# Replacements in an antibody Fv against a Paenibacillus lipoprotein

Target, a lipoprotein from Paenibacillus (possibly one domain of it): MYKYLLAFIWLPLILFTSGCTSSTQEEQEYGISSINAEIPIPKKAKEIEVTTTSSNPNIKIGVKYELDNIGGEQGLYRPDHYFNKLEDAGWVELEDKRLGHVQFFEKEGTVIAIEIHEDTFDIHEMNKDAKY

Starting Fv, with heavy and light chains each numbered sequentially: VH: EVQLVQSGAEVKKPGSSVKVSCKASGGTFSRSAFSWVRQAPGQGLEWMGGIIVNLDMANYAQKFQGRVTITADESTSTAYMELSSLRSEDTAVYYCARLGIDRYSDDYDGLSWGQGTLVTVSS VL: NFMLTQPHSVSESPGKTVTISCTRSSGSIGDYDIYWYQQRPGSAPTTVIYRNKKAHSGVPDRFSGSIDSSSNSASLTISGLKTEDEADYYCQSLIIFPLNVVFGGGTKLTVL

All structures and outcomes described here were predicted by computation, and none was measured in an experiment.

Step 1. Light P98→F, in CDR-L3, was predicted to impair binding. The proline had rested against target I59 and H124, whereas the phenylalanine kept I59 but exchanged H124 for target N56. Heavy M57 lost its hold on target N56 and N58, and heavy L55 left target F104. The larger ring may have disturbed a close fit, and new contacts from CDR-H3 did not compensate. The starting design remained the parent sequence.

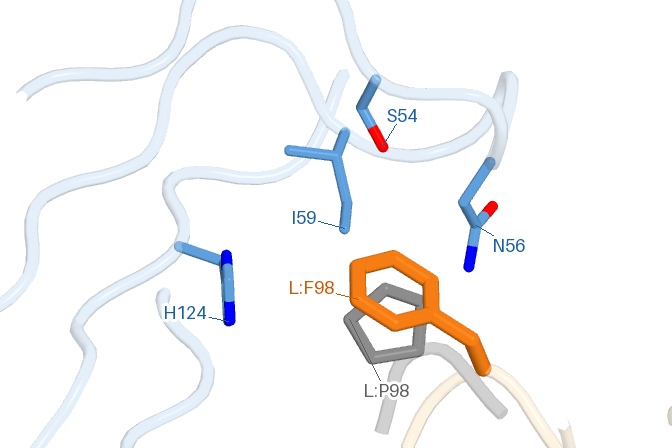
Light P98→F, with the old side chain in gray, the new one in orange, and target S54, N56, I59 and H124 in blue. Each close-up shows one of several predicted models, with close polar atoms joined by dashes; some don't hold up in repeat predictions, and the text doesn't count them.

Step 2. With heavy M57→I, in CDR-H2, predicted binding was weaker. Methionine had reached across target N56, N58, M126 and Y132. Isoleucine retained only Y132 of these and added target K131. Both side chains are hydrophobic, so the difference probably lay in shape, a shorter, branched residue being less able to follow this surface. The replacement was dropped.

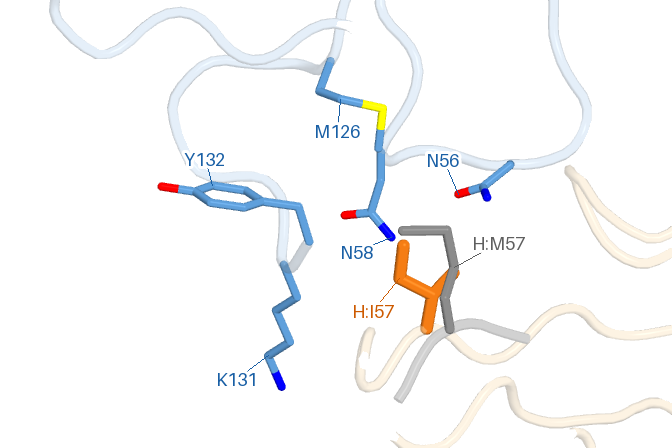
Heavy M57→I beside target N56, N58, M126, K131 and Y132.

Step 3. Heavy L55→E, in CDR-H2, was disfavored by the calculation. Leucine had nestled among target K97, L99, F104 and Y132. Glutamate formed a salt bridge with K97 and still met Y132, but gave up L99 and F104, while heavy M57 came away from target N56, N58 and Y132. The charge pair apparently could not repay the lost hydrophobic packing, and leucine stayed.

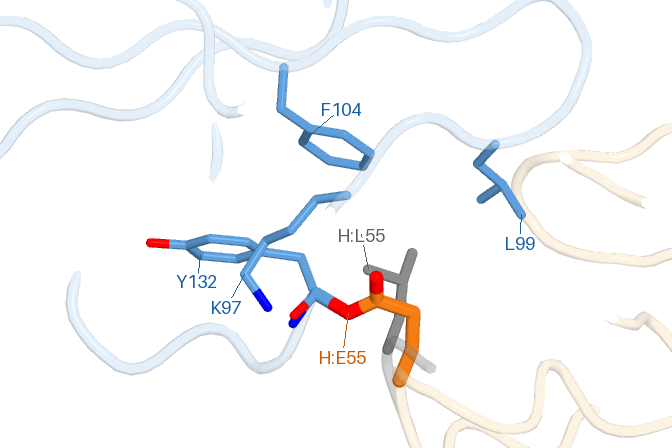
Heavy L55→E with target K97, L99, F104 and Y132.

Step 4. The replacement heavy N59→T, in CDR-H2, was predicted to be damaging. Asparagine had lain against target N56 and hydrogen-bonded to it. Threonine made no lasting contact, plausibly because its hydroxyl could not reach as far as the amide. Bonds to the target backbone also disappeared, from heavy R31 and N54 to D96 and from heavy R103 to G100. The parent sequence was kept.

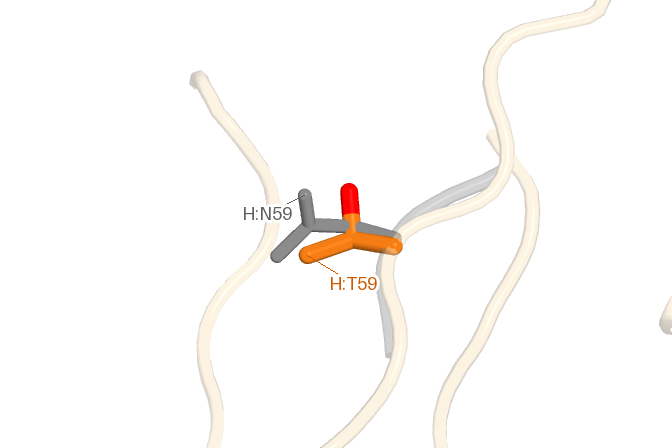
Heavy N59→T, with the old binder superimposed on the new pose and no target residue near enough to draw.

Step 5. Heavy Y108→D, in CDR-H3, left predicted binding about the same. The tyrosine ring had leaned on target G100, and aspartate found no steady partner. Elsewhere, some contacts lapsed while heavy Y104 met target L76 and light I96 met target V102. The ring's contact therefore seemed either minor or easily compensated. The replacement was not carried forward.

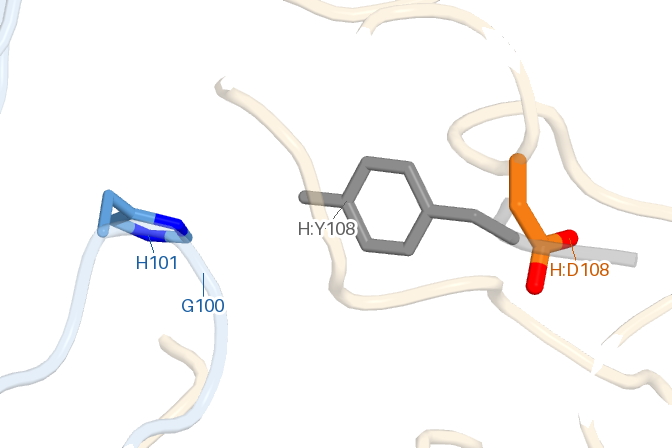
Heavy Y108→D near target G100 and H101.

Step 6. Heavy A58→P, in CDR-H2, was predicted to be tolerated, with no clear gain or loss. Both residues hydrogen-bonded through their own backbone to target N56. Proline lacks a backbone NH but retains the carbonyl, which likely explained why the bond survived. Heavy M57 lost contact with target N56, and light F97 with target L99, at no evident cost. Alanine remained in the parent sequence.

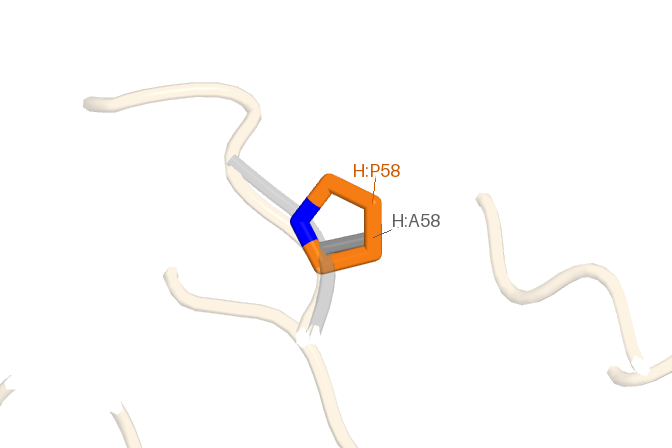
Heavy A58→P, with no target residue close enough to be shown.

Step 7. The calculation disfavored heavy M57→H, in CDR-H2. Histidine only grazed target N56 and N58 and lacked methionine's contacts with target M126 and Y132. The bond from heavy N59 to target N56 broke, and light P98 left target H124. Together with step 2, this suggested that the site suited a long, flexible, nonpolar chain better than a branched one or a polar ring. Methionine was retained.

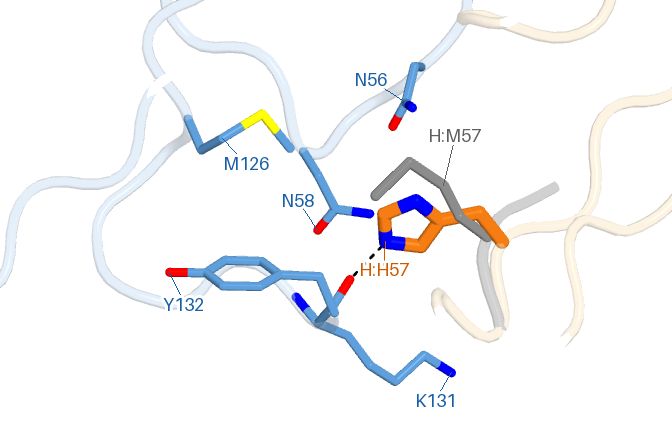
Heavy M57→H among target N56, N58, M126, K131 and Y132.

Step 8. After light K53→Y, in CDR-L2, predicted binding was essentially unchanged. Lysine's salt bridge with target E73 gave way to tyrosine lying against target Q74. Salt bridges exposed to water often contribute little, and this one appeared to be replaceable. The parent sequence kept its lysine.

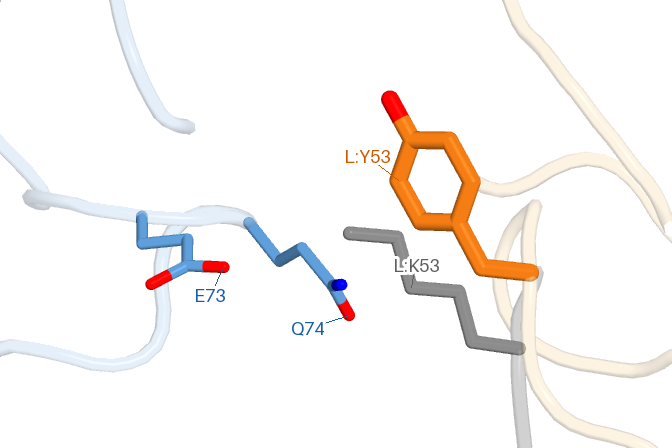
Light K53→Y next to target E73 and Q74.

Step 9. Light F97→Y, in CDR-L3, was predicted to impair binding. Phenylalanine had occupied a largely hydrophobic pocket of target I59, L99, V102, F104, A113, H124 and M126, with its backbone bonded to target E115. Tyrosine lost I59, A113, H124 and the E115 bond, instead touching target Y132 and hydrogen-bonding to target N56, which lost its bond with heavy N59. The hydroxyl's need for a polar partner may have drawn the ring out of position. The replacement was discarded.

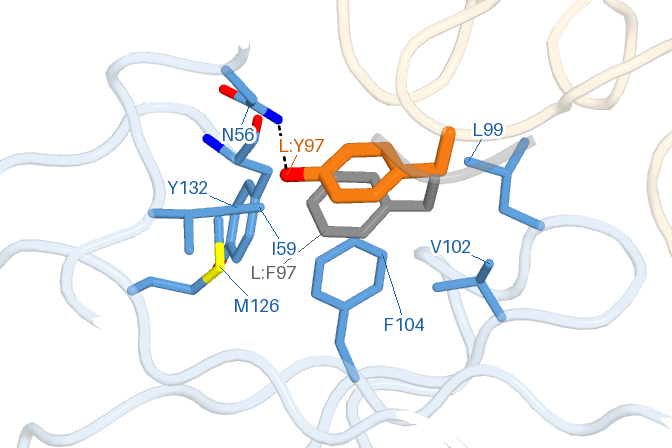
Light F97→Y with target N56, I59, L99, V102, F104, M126 and Y132.

Step 10. Heavy R103→I, in CDR-H3, gave weaker predicted binding. Arginine had hydrogen-bonded to the backbone of target G100, which isoleucine could only rest against. Heavy L55 also parted from target K97, and heavy M57 from target Y132. The G100 bond had vanished in step 5 without a net penalty, so its loss alone did not explain the result. Arginine stayed.

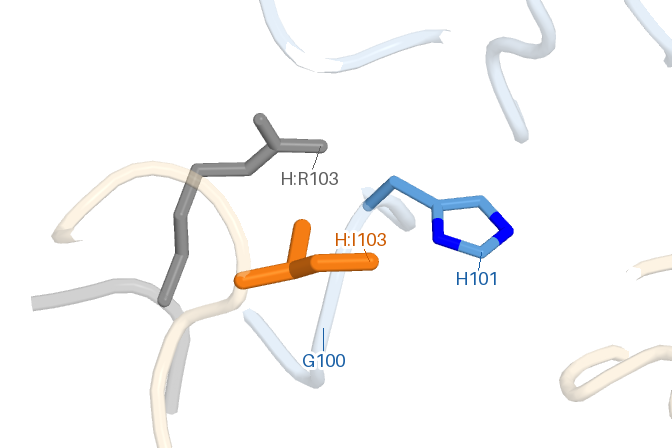
Heavy R103→I near target G100 and H101, with the old binder overlaid on the new pose.

Step 11. Heavy I101→L, in CDR-H3, was predicted to improve binding. Both isomers lay against target L99 and made a backbone-to-backbone hydrogen bond with target G100, so the residue's own contacts did not explain the gain. Elsewhere, light I96 gained target H101 and V102 and light D31 gained target K64, while light F97 left L99 and heavy N54 lost its bond to target D96. Moving the branch point away from the backbone may have let the loops settle differently. This variant became the parent sequence.

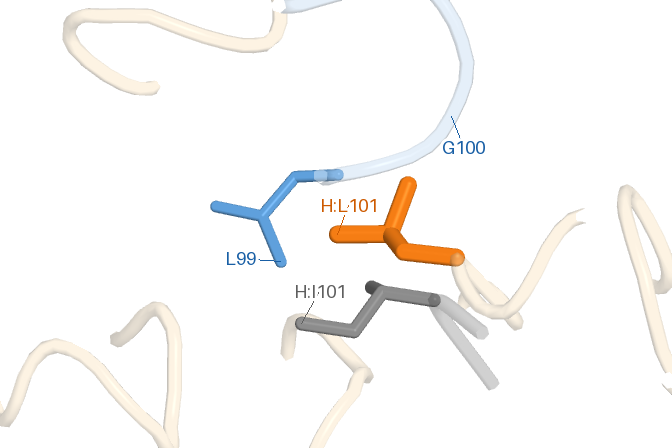
Heavy I101→L beside target L99 and G100.

Step 12. With light P98→N, in CDR-L3, predicted binding was far weaker. Asparagine merely brushed target S54, S55, N56 and I59, in place of proline's packing against target I59 and H124. Heavy N59 lost its bond to N56, and light R51 lost its contacts with target Q74 and L76. As in step 1, removing proline cost the H124 contact, suggesting that its compact, rigid ring both fitted the surface and shaped the loop. The parent sequence, carrying heavy L101, stood.

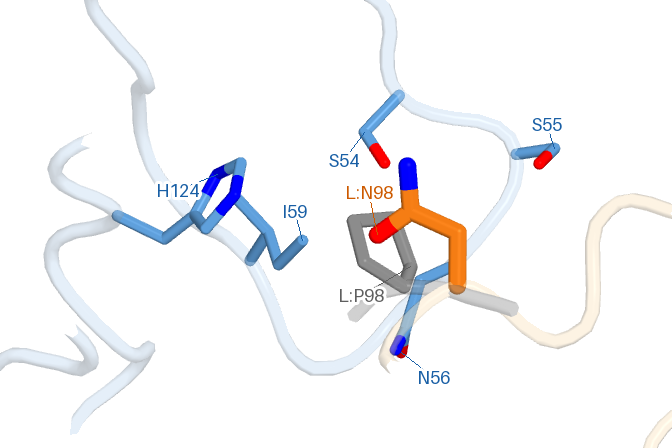
Light P98→N with target S54, S55, N56, I59 and H124.

Step 13. Light F97→Q, in CDR-L3, was predicted to be severely damaging. Glutamine touched only target L99, abandoning target I59, V102, F104, A113, H124 and M126 as well as the bond to target E115. The Fv shifted its pose, and heavy N59 again lost its bond to target N56. A new salt bridge between heavy D102 and target R98 did not rescue it. Taken with step 9, this pointed to a pocket that suited a wholly nonpolar ring, and phenylalanine was kept.

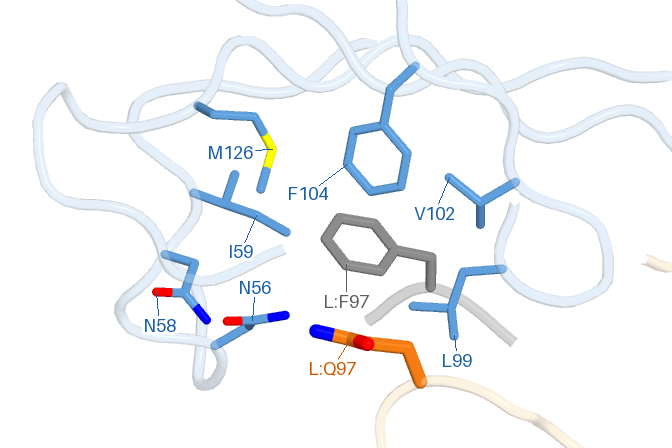
Light F97→Q among target N56, N58, I59, L99, V102, F104 and M126.

Step 14. Heavy G100→H, in CDR-H3, was favored by the calculation. Neither residue made steady contact with the target, so the effect was presumably indirect, perhaps through reduced loop flexibility once glycine was gone. Heavy Y104 came to rest on target L76, and heavy R31 and N54 gained bonds to the backbone of target E95 and D96, respectively. Heavy R103 lost a bond to the target L76 backbone, and heavy Y108 left target G100. The replacement joined the parent sequence.

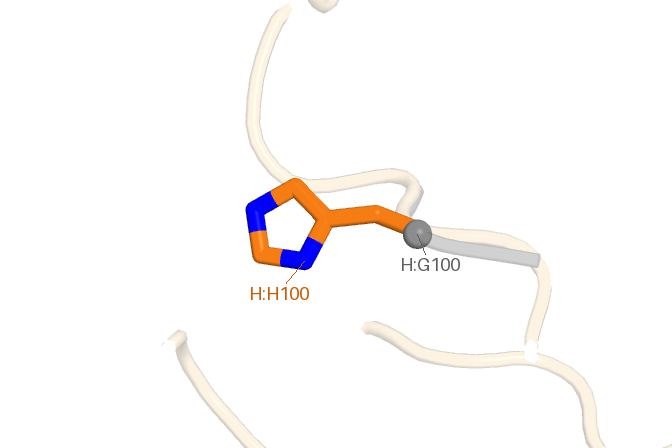
Heavy G100→H, with no target residue within drawing distance.

The best design combined heavy I101→L and heavy G100→H. Its predicted binding was far stronger than that of the start, and its interface was modelled with confidence.

Final Fv: VH: EVQLVQSGAEVKKPGSSVKVSCKASGGTFSRSAFSWVRQAPGQGLEWMGGIIVNLDMANYAQKFQGRVTITADESTSTAYMELSSLRSEDTAVYYCARLHLDRYSDDYDGLSWGQGTLVTVSS VL: NFMLTQPHSVSESPGKTVTISCTRSSGSIGDYDIYWYQQRPGSAPTTVIYRNKKAHSGVPDRFSGSIDSSSNSASLTISGLKTEDEADYYCQSLIIFPLNVVFGGGTKLTVL

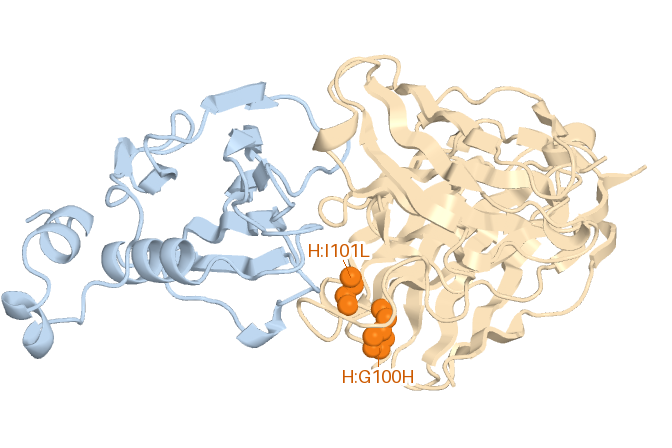
The whole final complex, with the target in pale blue, the binder in pale orange and the side chains that differ from the start as orange spheres.

Against this target, the predictions favored a closely fitted hydrophobic core. Light position 97 called for phenylalanine in the pocket around target V102, F104 and M126, with proline at light 98 against target I59 and H124. In CDR-H2, they preferred leucine at heavy 55 for target L99 and F104, flexible methionine at heavy 57, and asparagine at heavy 59 to hydrogen-bond with target N56. In the final model, heavy Y104 and light R51 also held the target loop from Q74 to R78, although neither was varied.

The predicted gains came from CDR-H3, with histidine at heavy 100 and leucine at heavy 101, probably through their effect on loop shape. Arginine was preferred to isoleucine at heavy 103, while heavy 58, heavy 108 and light 53 each accepted the one alternative tried. The predictions argued against adding polarity or charge to the hydrophobic core, even in return for a hydrogen bond or salt bridge, and against a bulky ring at light 98 or short, branched residues at heavy 57 and 59.